Reshaping a nanobody against a PadR family regulator

A tyrosine projecting from a helix was the landmark of this site, touched by two loops of the starting nanobody. It belonged to the target, a transcription regulator PadR N-terminal domain-containing protein from Oscillospiraceae. All structures here were predicted, and all outcomes were computed from them rather than measured.

Target sequence: MNVLIERRRPMRSAEITKKIPLELLCIRLLEERDMYGYEMVQEIRKRSEGLLELNITTLYLALKRLNEHGYVSMYYSDAEAARERSRIYYHLEETVGEYKQKLKEEYERVTLGVRRFLEFGQP

Starting nanobody: QLQLVESGGGLVQAGGSMRLSCAASGSLFIIGSGWHRQAPGKQRELVAAIIADSTSYDDSVKGRFTISRDNTKNTVYLQMNSLKVEDTAVYYCARLADDPGDELLYWGQGTQVTVSS

Predicted complex (target, then binder):
């Protein structure tokens, strides 16, 4: 049983990236290979050309939601003999496909809706 | 670097209570903390975790165990109530520290908890 983290209340304002589909971004990365947290933060920043700069806690909350639903599992690297340390790796489960599609469709629908609202009555 | 000091284990009768503590020394920011346990001949399993204000528990301990933290002492606790013989294990504190640009899960040395019938 892989219960590592618990749900977290978002910060109060919109400065937390709750409009960014973080779960979808995590899924997309983990489809390529297993990764650890900062590796995923770095890839998101790199692939978005610096437009998406996440703190590690925000990423971990998204991974927690995926884990709670069984779409992501985690495992630990072997402890370093001199330091008793591990790295947490995340693995995407094959059951994620339908959920990924739902996330993608929701993001596209919201994005289009916002765009149509902002462009209402424009030439 | 992060150093962990665990305390609070020992022998207790079934139905009893015990609190484990895990103090961290060092200046690293702690992203999250948790407790794992390993019974003889079994794999190490996650028991409880806390990230920010969000907690989670293994189903076998829900309602009986509570994880909490005291940030002024950089310490995480596991309060164990209604203990059962099957809770007997070595309990390991785990602290996920943010070492700028990298994060590592630091493990305690392990604390024996023995629940007698």
């Amino acid at each position: 049983m892989n219960v590592l983290i618990e749900r977290r209340r978002p910060m109060r304002s919109a400065e937390i990236t709750k409009k960014i589909p973080l779960e979808l971004l995590c899924i997309r990365l983990l489809e390529e290979r297993d990764m650890y947290g900062y590796e995923m933060v770095q890839e998101i920043r790199k692939r978005s050309e610096g437009l998406l700069e996440l703190n590690i806690t925000t990423l971990y909350l998204a991974l927690k939601r995926l884990n709670e639903h069984g779409y992501v599992s985690m495992y630990y690297s072997d402890a370093e003999a001199a330091r008793e340390r591990s790295r947490i790796y995340y693995h995407l489960e094959e059951t994620v496909g339908e959920y990924k599609q739902k996330l993608k469709e929701e993001y596209e629908r919201v994005t289009l809706g916002v765009r149509r609202f902002l462009e209402f009555g424009q030439p | 670097q992060l150093q962990l000091v665990e305390s609070g284990g020992g022998l207790v009768q079934a139905g009893g209570s015990m609190r484990l503590s895990c103090a961290a020394s060092g200046s690293l920011f702690i992203i999250g903390s948790g407790w794992h346990r390993q019974a003889p001949g079994k794999q190490r399993e996650l028991v409880a975790a806390i990230i920010a204000d969000s907690t989670s528990y293994d189903d076998s301990v829900k309602g009986r165990f509570t994880i909490s933290r005291d940030n002024t002492k950089n310490t995480v606790y596991l309060q164990m109530n209604s203990l059962k013989v099957e809770d007997t294990a070595v309990y390991y504190c785990a602290r996920l520290a943010d070492d700028p640009g990298d994060e590592l899960l630091y493990w305690g040395q392990g604390t024996q908890v023995t629940v007698s019938s």

Residues are numbered sequentially along each chain, without an antibody numbering scheme. The binder's CDR1 and CDR3 loops met at that tyrosine, target Tyr60, while CDR2 reached target Lys64 and the end of CDR3 ran alongside a target strand. Each step made two replacements in the baseline, the best binder design so far.

1. S56G altered a CDR2 serine with no steady target contact, and D98L removed a CDR3 aspartate that lay against target Tyr38 and hydrogen-bonded to it. The pair was computed to be strongly unfavorable and was dropped. No reliable binding pose emerged. Leucine could not have kept the hydrogen bond, and glycine may have loosened CDR2.

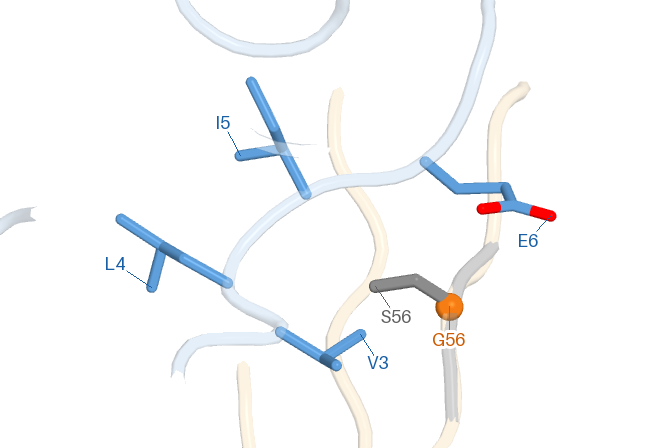
S56G is overlaid on the earlier pose, with the old side chain gray, the new residue orange and target Val3 through Glu6 blue. Only one of the repeated predictions is pictured each time, with dashes for its possible hydrogen bonds; some don't hold up in repeat predictions, and the text doesn't count them.

2. D102K and E103T replaced neighboring CDR3 acids. Asp102 had formed a salt bridge with target Arg87, while Glu103 had hydrogen-bonded to target Tyr60 and the backbone of Gly37 and Tyr38. The variant came out behind in the prediction and was set aside. Its placement was uncertain, perhaps because lysine repelled the arginine or threonine could not reproduce the glutamate's bonds.

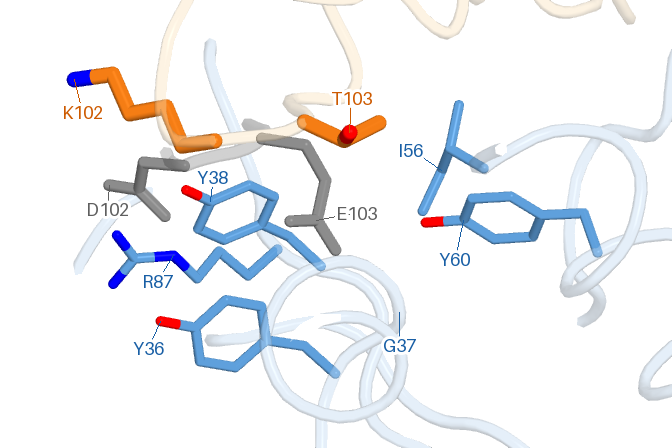
E103T and D102K are shown with target Gly37, Tyr38, Tyr60 and Arg87.

3. Two CDR3 leucines changed in L104D and L105S. The first had rested on target Arg85, and the second against target Tyr76, Ser86 and Ile88, pairing its backbone with that of Ser86. This design fell far behind in the prediction, leaving the baseline intact. It had no dependable pose, plausibly because small polar side chains gave up the nonpolar packing along the strands.

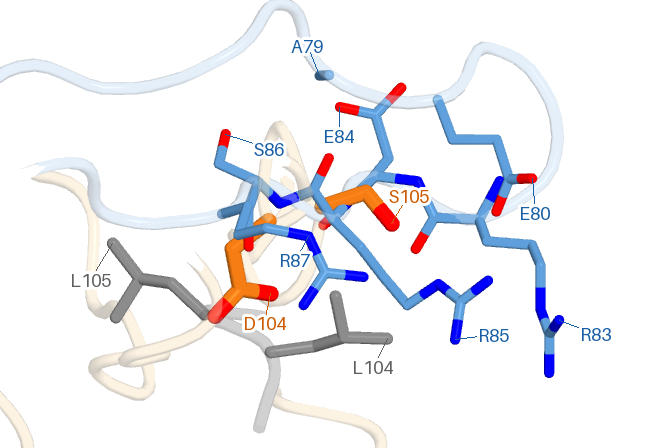
L105S and L104D are overlaid on the earlier pose near target Arg83 through Arg87.

4. S54T changed the CDR2 serine that hydrogen-bonded to target Lys64, and L105Y put an aromatic ring where leucine had met target Tyr76 and Ile88. Computed to be highly unfavorable, the pair was discarded. The complex could not be modelled with confidence. Threonine retained a hydroxyl, so crowding by the tyrosine seemed the likelier cause, although neither was tested alone.

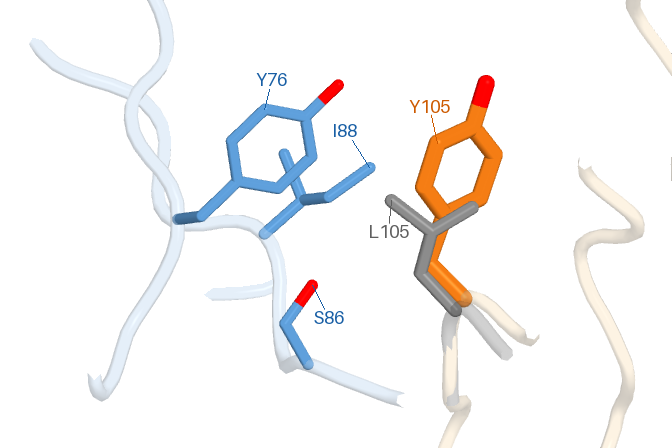
L105Y is shown with target Tyr76, Ser86 and Ile88.

5. I31R placed a charge in CDR1, where isoleucine had touched target Ile56 and Tyr60, and S56D added another at a binder position without a steady partner. The result came out behind in the prediction and was not kept. The pose shifted, and Arg31 only grazed target Tyr60. Binder Asp99 gained a salt bridge to target Arg85, but binder Leu96 left target Tyr60 and binder Glu103 lost its bond to the backbone of target Tyr38. Arginine probably suited this nonpolar patch poorly.

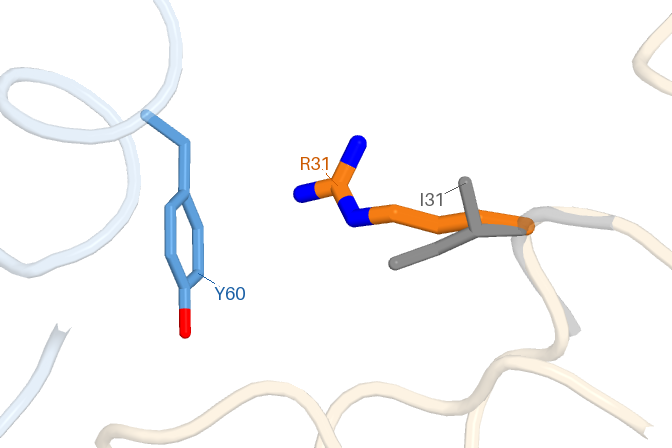
I31R is shown by target Tyr60, with the old binder overlaid on the new pose.

6. E103R reversed the charge that faced target Gly37, Tyr38 and Tyr60, while L105T shortened the side chain lying against target Tyr76 and Ile88. In the prediction the variant came out far behind, and the baseline stood. No convincing pose was found. Arginine could not accept hydrogen bonds as the carboxylate had, and threonine offered less nonpolar surface, so either may have contributed.

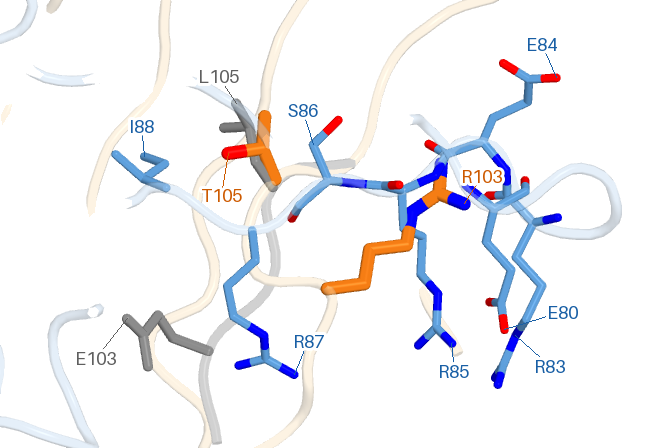
E103R and L105T are overlaid on the earlier pose near target Arg83 through Ile88.

7. L96F enlarged a CDR3 leucine that leaned on target Tyr60, and E103L made a nonpolar residue of the glutamate bonded to that tyrosine and the nearby target backbone. These replacements were computed to be unfavorable and were abandoned. The binding geometry was unresolved. Leucine presumably left the glutamate's polar partners unsatisfied, though the phenylalanine may also have fitted badly.

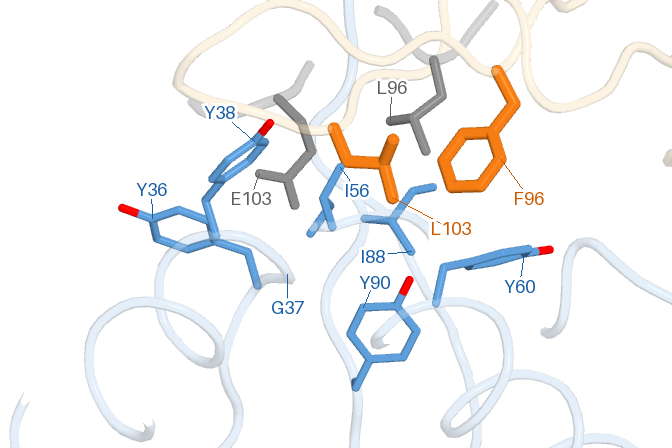
E103L and L96F appear with target Tyr38, Ile56, Tyr60 and Ile88.

8. S56F introduced a ring at the CDR2 serine that lacked a steady contact, and L104R replaced the leucine resting on target Arg85. The baseline stayed, as this pair came out far behind in the prediction. The binder could not be placed reliably. Repulsion from target Arg85 and Arg87 was a reasonable explanation, with the added bulk in CDR2 another possibility.

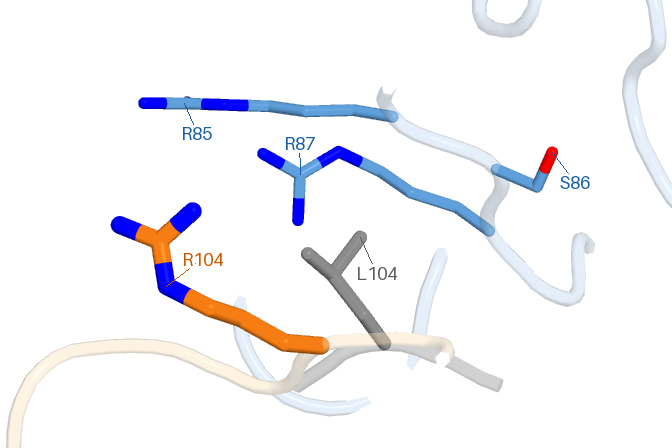
L104R is shown with target Arg85, Ser86 and Arg87.

9. F29R replaced a CDR1 phenylalanine that brushed target Thr57, and D98Y replaced the aspartate hydrogen-bonded to target Tyr38. The design came out ahead in the prediction and became the baseline. Arg29 still only skimmed the threonine, whereas Tyr98 gave up the hydrogen bond and lay against both target Tyr38 and Ile56. Broader aromatic packing may have helped in a way that leucine in step 1 could not, but the arginine's share was unknown.

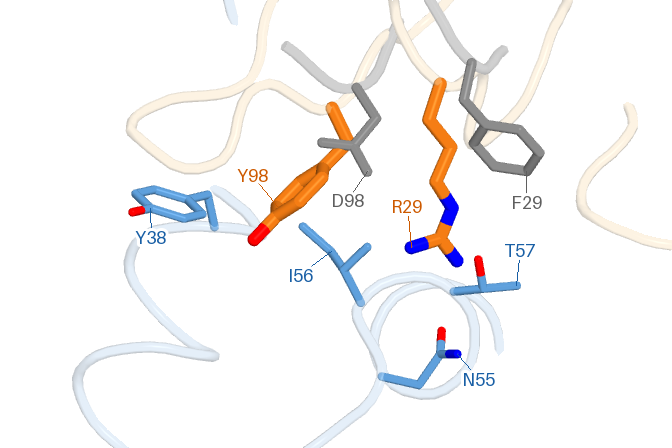
D98Y and F29R appear with target Tyr38, Asn55, Ile56 and Thr57.

10. G101D added an acid at a CDR3 glycine in slight contact with target Tyr38. E103D shortened the glutamate nestled among target Tyr36, Gly37, Tyr38 and Tyr60. Computed to be favorable, both were carried forward. Asp103 kept the hydrogen bonds to target Tyr60 and the Tyr38 backbone, and touched target Ile56 in place of Gly37. Asp101 made only marginal contact, and binder Trp107 settled against target Arg85. The shorter acid may have held the same polar partners with less flexibility, although its effect was not isolated.

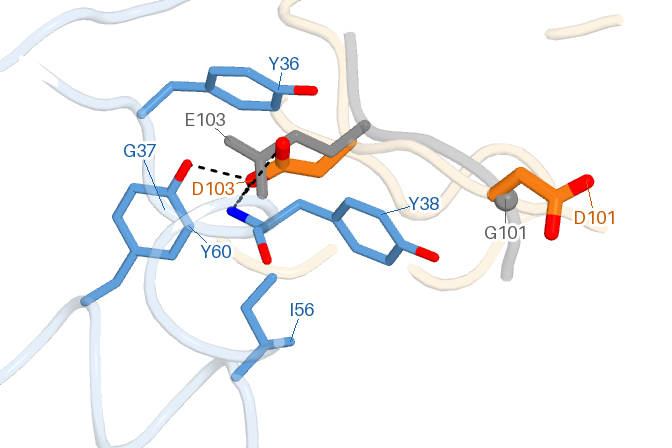
E103D and G101D are shown with target Tyr36, Gly37, Tyr38, Ile56 and Tyr60.

11. A52I enlarged a CDR2 alanine that just reached target Thr57, and Y106D removed a CDR3 ring lying on target Arg85. The combination was computed to be very unfavorable and was rejected. It yielded no trustworthy pose. Isoleucine may have crowded the target helix, or aspartate, despite its complementary charge, may have been a poor substitute for a ring against the arginine.

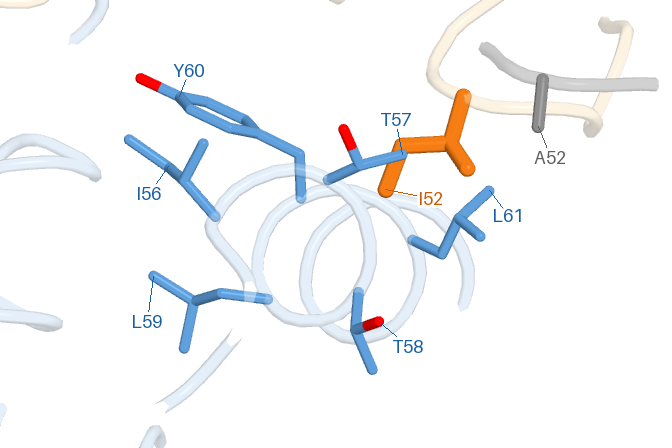
A52I is overlaid on the earlier pose beside target Ile56 through Leu61.

12. I51M changed a CDR2 isoleucine touching target Leu61, and Y98F took the hydroxyl from the tyrosine touching target Ile56. The variant finished behind in the prediction, so both earlier residues stayed. Met51 reached target Tyr60 and Leu61, and Phe98 met target Tyr38 and Ile56, but binder Asp102 lost a hydrogen bond to target Tyr36. That loss, or methionine's flexibility, might have outweighed the wider packing.

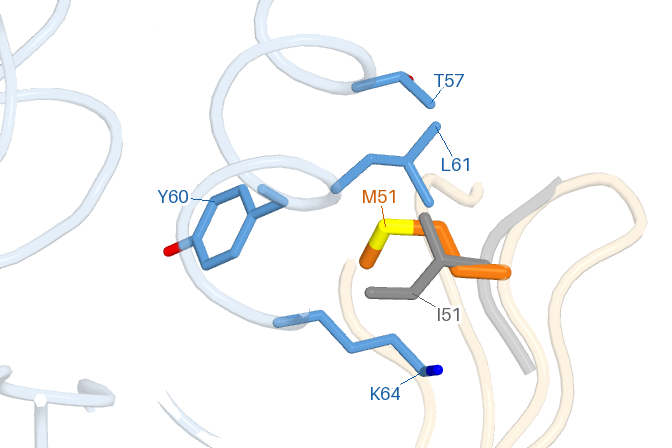
I51M is shown with target Thr57, Tyr60, Leu61 and Lys64.

13. R29K exchanged an arginine that by now hydrogen-bonded to target Thr57, and S56T added a methyl group to a serine at the fringe of target Lys64 and Glu68. The prediction put the variant about level with the baseline, which was retained. Lys29 merely brushed target Asn55, while Thr56 hydrogen-bonded to target Lys64. The bond gained may have offset the bond lost.

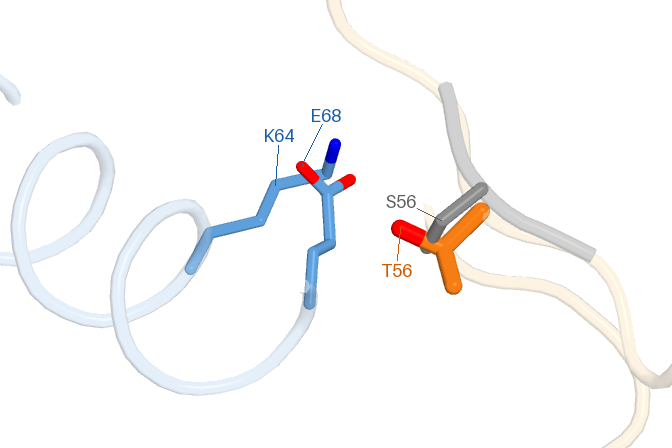
S56T appears with target Lys64 and Glu68.

14. S54R replaced the serine bonded to target Lys64, and L104F replaced a leucine then resting on target Arg87. The pair was computed to be roughly neutral and was not adopted. Arg54 touched target Leu61 and formed a salt bridge with target Glu68, but sat near the like charge of target Arg65. Phe104 spanned target Arg85 and Arg87. Elsewhere, binder Tyr106 gained a hydrogen bond to target Arg85, and binder Asp103 lost its bond to the target backbone. Gains and costs apparently cancelled.

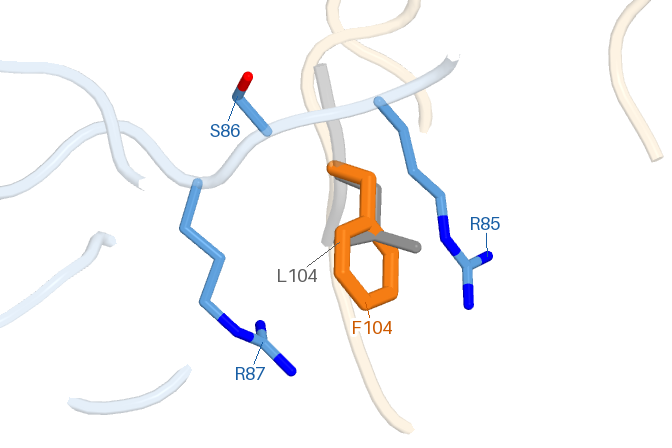
L104F is shown with target Arg85, Ser86 and Arg87.

15. S54D put an acid in place of the same serine bonded to target Lys64, and D99I removed a CDR3 acid that scarcely reached target Arg85. This design came out ahead in the prediction and took over as the baseline. Asp54 lay against target Leu61 and formed a salt bridge with the lysine. Ile99 found no steady partner, and binder Trp107 lost contact with target Arg85. The salt bridge was the likeliest benefit, despite the nearby negative charge of target Glu68, though D99I could have contributed.

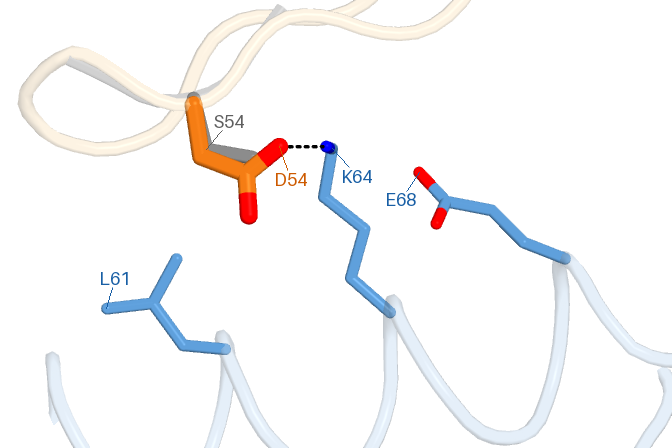
S54D appears with target Leu61, Lys64 and Glu68.

16. L96F enlarged the leucine now touching target Tyr60 and Ile88, and D103T removed the carboxylate bonded to target Tyr60 and the Tyr38 backbone. The pair was computed to be strongly unfavorable and was not retained. Phe96 touched only target Ile88. Thr103 kept its contact with target Ile56 and its bond to Tyr60, but lost the backbone bond and its packing among the target tyrosines. Binder Asp102 also parted from target Tyr36. Although binder Asp54 no longer sat close to target Glu68, the disruption around CDR3 probably mattered more.

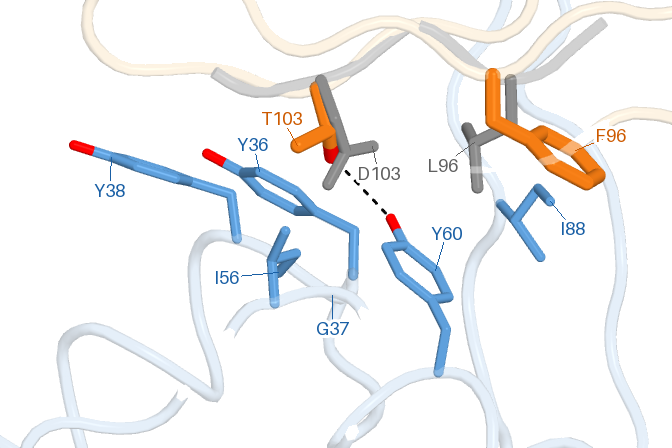
D103T and L96F are shown with target Tyr36, Tyr38, Ile56, Tyr60 and Ile88.

The best design was that of step 15, carrying F29R, S54D, D98Y, D99I, G101D and E103D. It came out far ahead of the start in the prediction, and its interface was modelled with moderate confidence.

Final nanobody: QLQLVESGGGLVQAGGSMRLSCAASGSLRIIGSGWHRQAPGKQRELVAAIIADDTSYDDSVKGRFTISRDNTKNTVYLQMNSLKVEDTAVYYCARLAYIPDDDLLYWGQGTQVTVSS

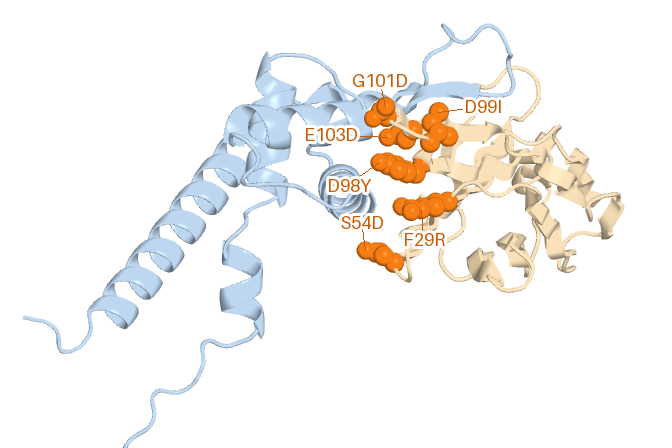
The final complex is shown with the target pale blue, the binder pale orange and the side chains that differ from the start as orange spheres.

The predictions favored an acid at binder position 103, aspartate in the best design, bonded to target Tyr60 and the Tyr38 backbone. Beside it, binder Asp101 bonded to target Tyr38, and binder Asp102 to target Tyr36 and Arg87. Around these acids, binder Ile31, Ile51, Leu96 and Tyr98 covered the largely nonpolar surface of target Ile56, Tyr60, Leu61 and Ile88, while binder Asp54 paired with target Lys64.

Along the strands, the favored designs kept binder Leu105 against target Tyr76 and Ile88, with nonpolar or aromatic side chains at binder positions 104 and 106 against the target arginines. The binder's framework His36 and Trp107 also met target Tyr76 but were never varied. Because replacements came in pairs, individual effects remained inferences. With that caution, the predictions argued against losing the binder's acid at 103, reversing the charge at 102, placing charges at 31, 104 or 106, or exchanging Leu105 for a small polar residue or tyrosine.